# A minibinder at a strand edge of PBN1

The target was protein PBN1 from Purpureocillium, or possibly one domain of it: MHNIATTLTALVALAVGSSASAVRRDPGTYVGAFQTYDVEGCSFMPMCTRKVYGADVVRPRCHSFGDDYVGSVSLTDVGDGCEFFIYTDAACTVGRTKAAVNTCNNADRWKSWGMECAPGHY

The starting binder had 65 residues: QVEEIMRILQERYKKNDEFRISRGLREVVRDFLENPEKYAKYGSAEELVDAIEEEYERRYRRRRR

Predicted starting complex, target first:
């Protein structure tokens, strides 16, 4: 605590001063949540509900749904400065679709997802 | 009613901040909710979820014992 020079840290870190919000770069910071369904329409109950954290933004940047059959996805929450994308291939390259909060996104099969956040928002 | 059952399931099947259930369990939940006579005798949502889990085990896991 006291050896971090909290009172003057932003001043001294001019080379790092462009990241005055860098204190928020924490892999444990909550950045959103989504639900997956094995049918279209986000109907009945999800097969999976997942919270997304700062670590998931870059470690890895692309997350496969693996063997899950995912016919629809609902983004239930997203942090400021973050956007949630889903894809129809397993490597986040095809069918890139930005999810809106509380909107159901249908596909024949979603295969991967990624949360992308601007610098300083996690 | 249904919301309370979902809350209990989310508490019981949460692992590392991820809720996940099998398709078999989801089918048993649907069967109970679509047949209200099956759950009219239960006094609480917790008892109903217990019954759902027992039915799931009977359908999918009994041969493992």

The site joined a loop bearing the target's Phe44, Met45 and Pro46 to a strand running on from Met47 toward Lys51 and Tyr53, with Asp38 and Asp68 nearby. A binder loop lay along this strand, flanked by helices 1 and 2. All structures and outcomes here were computed, and none was checked by experiment.

Each design was compared with the template, the best sequence so far. Edits always refer to binder residues.

## The binder's loop and flanking helices

What Glu18→Leu/Arg26→Gly/Arg30→Lys did to predicted binding was reduce it. Arg26 had formed a salt bridge with the target's Asp38, lain against Phe44, Met45 and Met47, and hydrogen-bonded to the Met45 backbone. Glycine, with no side chain, was the likeliest liability, though the variant could not be placed reliably.

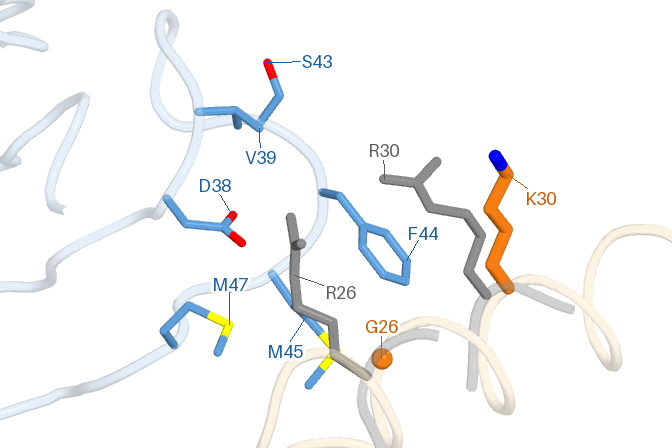
Arg26→Gly/Arg30→Lys overlaid on the template's pose, with old side chains gray, new ones orange and target residues, including Asp38 and Phe44, blue. Here and below, any dashes link polar atoms that lie close in one sampled model; some don't hold up in repeat predictions, and the text doesn't count them.

For Leu9→Thr/Glu18→Arg/Ile21→Leu, the computed verdict was weaker binding. Ile21 had rested on the target's Met45 and hydrogen-bonded to Met47 through its backbone, while Leu9 only grazed Met45. Reshaping this nonpolar contact may have mattered, but the variant's position was uncertain.

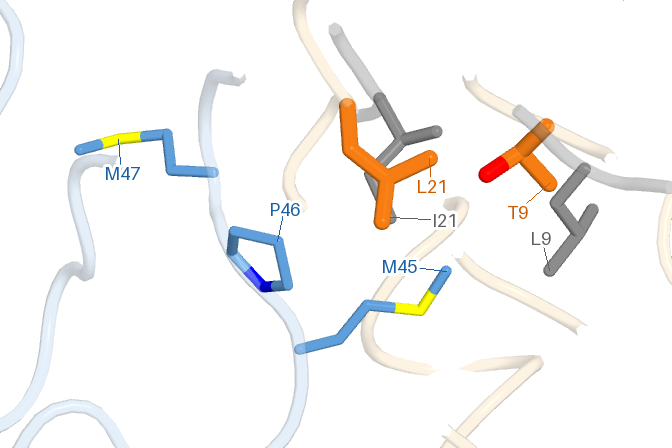
Ile21→Leu/Leu9→Thr beside the target's Met45, Pro46 and Met47.

Arg20→Ala/Arg26→Lys/Leu33→Ala was expected to lower affinity, and no dependable complex emerged. Alanines could replace neither Arg20's salt bridge to the target's Asp68 nor Leu33's cover of Phe44. Lysine kept the charge at 26 but lacked arginine's flat, multiply hydrogen-bonding tip.

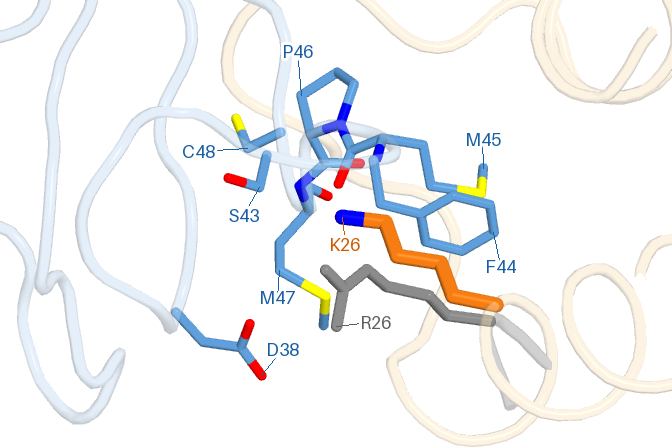
Arg26→Lys overlaid on the template's pose, near the target's Asp38, Met45 and Met47.

The Asp17→Tyr/Arg20→Ile/Leu33→Ile variant reduced modelled binding and left the docking unresolved. Asp17 had touched the target's Lys51 and hydrogen-bonded to Tyr53. Along with Arg20 opposite Asp68, it had offered a complementary charge that an uncharged replacement could not.

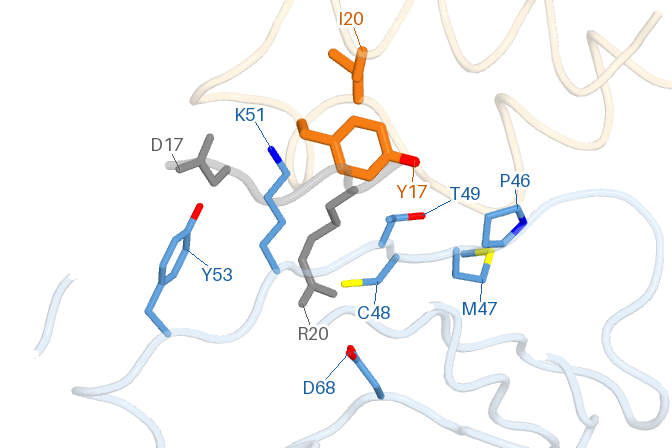
Asp17→Tyr/Arg20→Ile overlaid on the template's pose, near the target's Lys51, Tyr53 and Asp68.

With Met6→Leu/Val28→Ala/Arg30→Gln, binding was predicted to weaken. Met6 had met the target's Met45 and Arg30 had leaned on Phe44, whereas Val28 made no lasting contact. Without a trustworthy pose, the cause remained unclear.

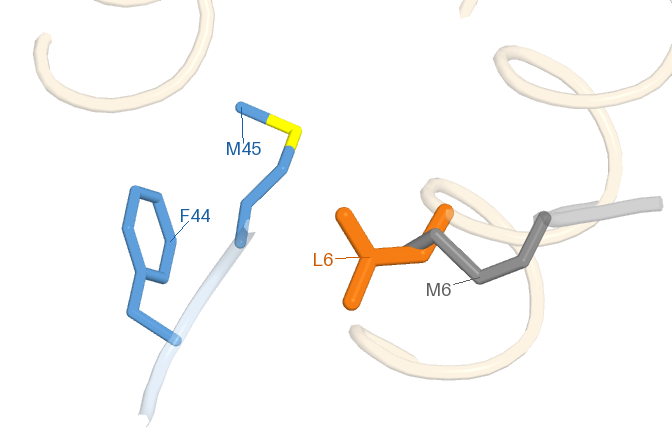
Met6→Leu beside the target's Phe44 and Met45.

Ile21→Met/Val29→Ala was expected to cost affinity. Both original residues had pressed on the target's Met45. A more flexible chain and a smaller one plausibly loosened that enclosure, although no firm pose was available to show it.

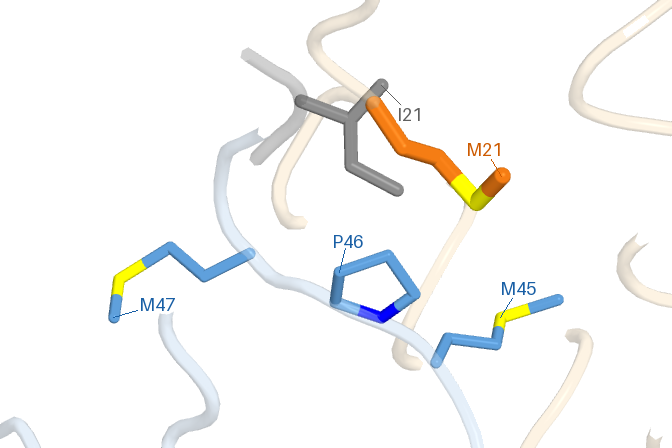
Ile21→Met beside the target's Met45, Pro46 and Met47.

The predicted effect of Glu18→Trp/Arg23→Asn/Arg30→Thr was to reduce binding, with the binder's placement in doubt. Arg23 had paired with the target's Asp38 and touched Met47, for which asparagine lacked both charge and reach. Tryptophan also added bulk where Glu18 had met Cys48.

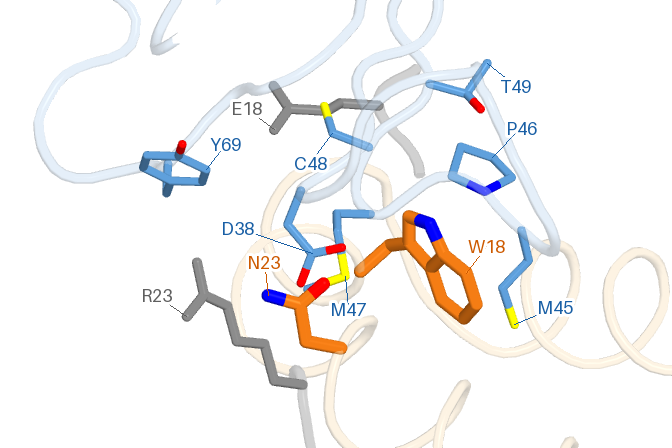
Arg23→Asn/Glu18→Trp overlaid on the template's pose, near the target's Asp38, Met47 and Cys48.

For Leu9→Lys/Phe19→Glu/Arg30→Lys, the prediction was weakened binding and an ill-defined complex. Phe19 had lain against the target's Pro46 and Thr49, sharing a backbone hydrogen bond with the latter. Charges at 9 and 19 probably suited this largely nonpolar patch poorly.

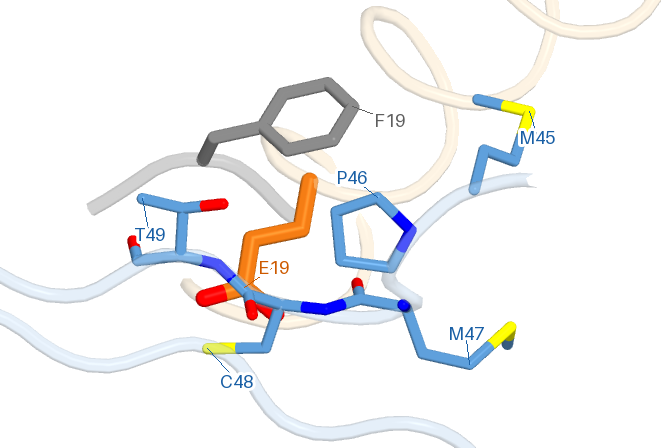
Phe19→Glu overlaid on the template's pose, near the target's Pro46 and Thr49.

Arg20→His/Arg30→Asn/Leu33→Gln was expected to lower affinity and yielded no convincing arrangement. Histidine, shorter and mostly neutral, seemed a poor partner for the target's Asp68, while two polar amides replaced the residues that had covered Phe44.

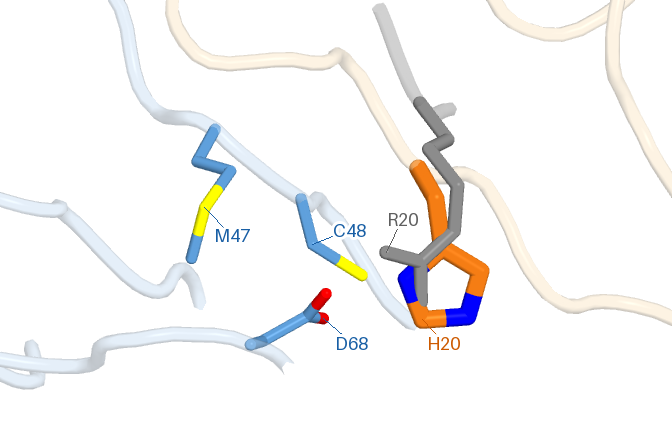
Arg20→His beside the target's Cys48 and Asp68.

Glu18→Ala/Arg26→His/Arg30→Ser reduced computed binding, again without a settled pose. All three side chains became shorter, perhaps too short for the target's Cys48, Asp38 and Phe44 respectively. Every design that replaced Arg26 had lost ground, though always with other edits.

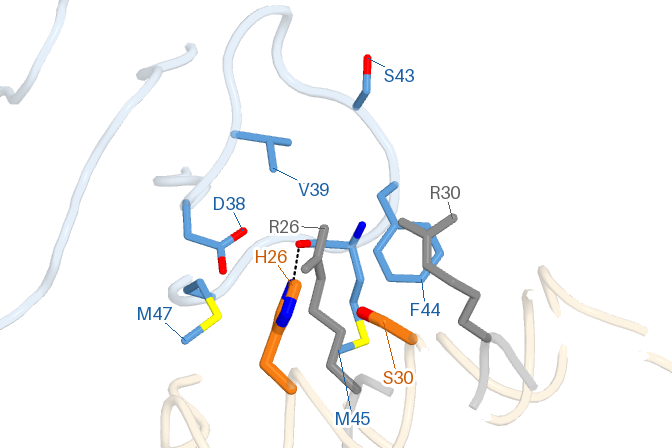
Arg26→His/Arg30→Ser beside the target's Asp38, Phe44 and Met45.

## Helix 1 and the strand edge

With Val2→Leu/Met6→Ile/Lys15→Asn, predicted binding improved, and this design became the template. Leu2 reached the target's Phe44 and Met45, where valine had made no regular contact. Ile6 touched Pro46 as well as Met45, and Asn15 just brushed Lys51.

Elsewhere, the binder's Gln10 gained a hydrogen bond to Thr49, while Phe19 stopped packing against that residue. Asp17 gained a backbone bond to Lys51 and settled against Tyr53. Fuller nonpolar cover and longer strand pairing could both have helped.

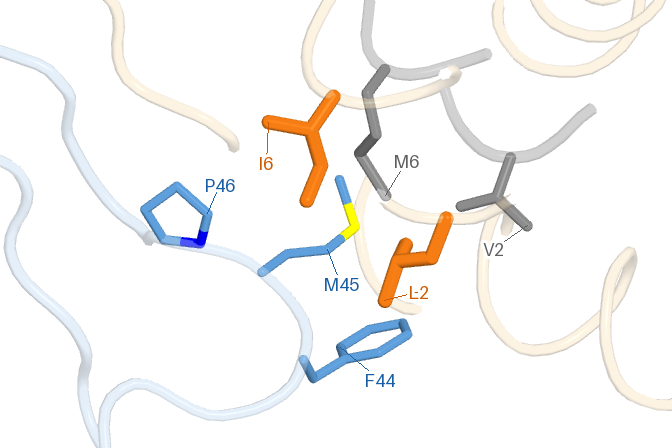
Met6→Ile/Val2→Leu against the target's Phe44, Met45 and Pro46.

Asp17→Gly/Phe19→Trp/Val28→Ala was expected to lower affinity sharply, and the variant could not be positioned with confidence. Asp17 and Phe19 had made the backbone bonds to the target's Lys51 and Thr49. Added flexibility or a larger ring might have disturbed that pairing, but this design could not separate the two.

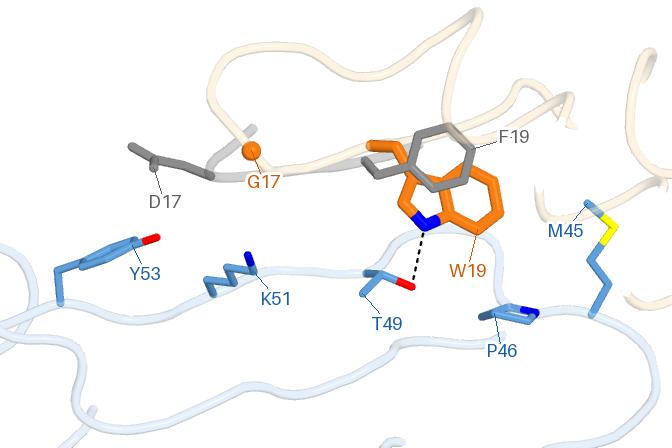
Phe19→Trp/Asp17→Gly near the target's Pro46, Thr49, Lys51 and Tyr53.

What Gln10→Glu/Asp17→Gly/Ile21→Pro did to predicted binding was improve it greatly, and all three edits entered the template. Glu10 kept the hydrogen bond to the target's Thr49. Gly17 gave up Tyr53 but kept the backbone bond to Lys51, so glycine there was not inherently harmful.

Pro21 lacked isoleucine's backbone bond to Met47, but its ring nestled against both Met45 and Met47. The binder's Phe19 also gained contact with Met45 as Leu2 lost it. Proline may have stiffened the loop in a favorable shape, which leucine and methionine could not do, though its contribution was not isolated.

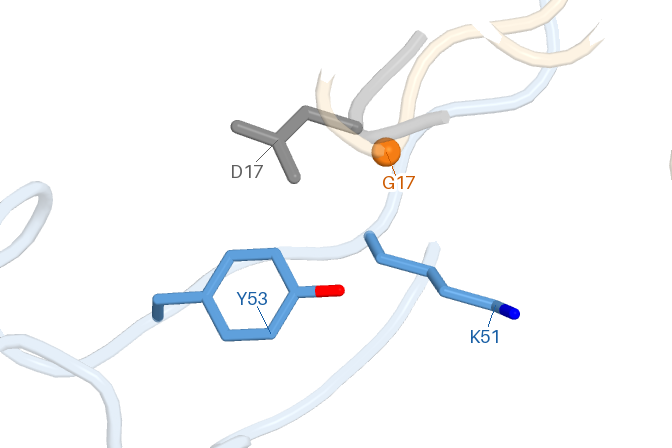
Asp17→Gly beside the target's Lys51 and Tyr53.

## Around the target's Lys51 and Phe44

For Lys14→Ala/Tyr39→Leu, the computed verdict was stronger binding, and both edits were carried forward. Lys14 had placed a positive charge close to the target's Lys51, so alanine probably relieved a repulsion without making a contact of its own. Position 39, in helix 3, stayed off the interface, leaving its role unexplained. The binder's Glu10 now also rested against Thr49, and Leu33 against Phe44.

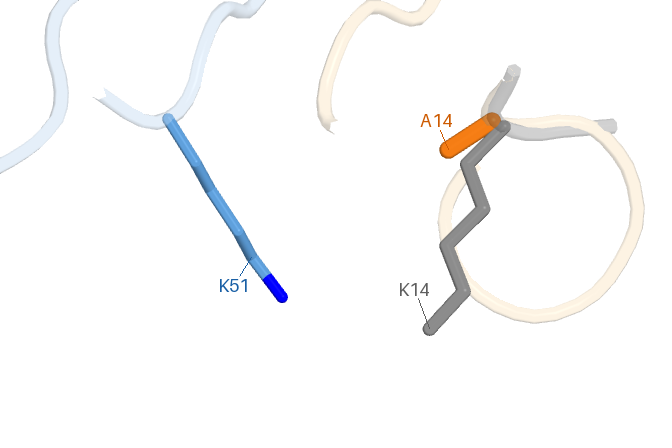
Lys14→Ala near the target's Lys51.

Ile6→Glu/Phe19→Trp/Arg30→Leu was expected to lower affinity substantially. Glu6 still met the target's Met45, and Leu30 still met Phe44. Trp19 kept phenylalanine's contacts and added packing on Thr49, but the packing just gained by Glu10 and Leu33 disappeared. A carboxylate against methionine was a plausible cost, as was tryptophan's bulk, now present in two much poorer designs.

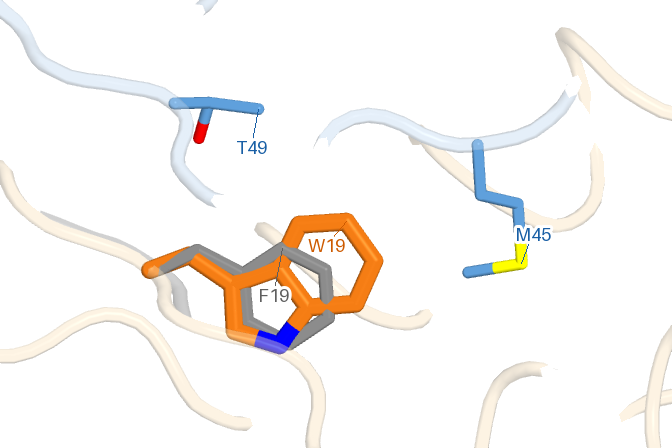
Phe19→Trp against the target's Met45 and Thr49.

The Gly17→Trp/Arg26→Tyr/Arg30→Tyr variant greatly reduced modelled binding and gave no credible docked structure. Tyrosine could not reproduce Arg26's salt bridge to the target's Asp38. Large rings may also have crowded the backbone pairing at Lys51 and the contact with Phe44.

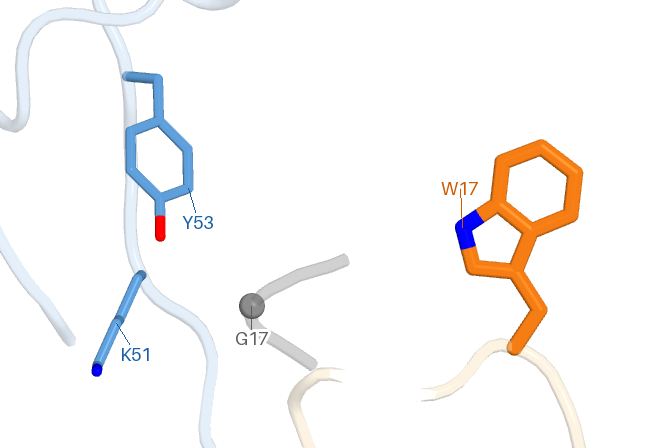
Gly17→Trp overlaid on the template's pose, near the target's Lys51 and Tyr53.

## The interface as a whole

The best design was the template completed by Lys14→Ala/Tyr39→Leu: QLEEIIRILEERYANNGEFRPSRGLREVVRDFLENPEKLAKYGSAEELVDAIEEEYERRYRRRRR

It carried Val2→Leu/Met6→Ile/Gln10→Glu/Lys14→Ala/Lys15→Asn/Asp17→Gly/Ile21→Pro/Tyr39→Leu. Its predicted binding was far better than that of the start, and its interface was modelled with confidence.

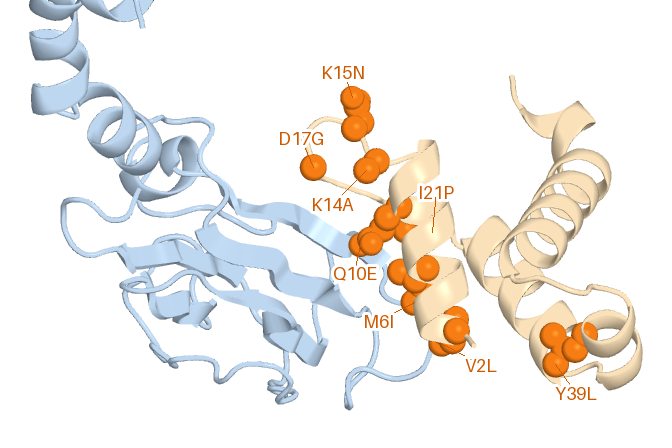
The final complex, with the target pale blue, the binder pale orange and side chains that differ from the start as orange spheres.

Because edits always came in groups, the preferences at single positions remained inferences. The predictions favored nonpolar cover for the target's Phe44, Met45 and Met47, supplied by the binder's Leu2, Ile6, Phe19, Pro21, Val29 and Leu33, with help from the long side chains of Arg26 and Arg30.

Along the strand, they favored backbone hydrogen bonds from the binder's Gly17 and Phe19 to the target's Lys51 and Thr49, a hydrogen-bonding Glu10 beside Thr49, and Glu18 and Arg20 lying against Cys48. Arginines at binder positions 20 and 26 answered the target's Asp68 and Asp38.

The predictions argued against replacing Arg20, Arg26 or Arg30, putting charged groups at 6 or 19, introducing large aromatic rings at 17 or tryptophan at 19, and leaving a positive charge next to the target's Lys51.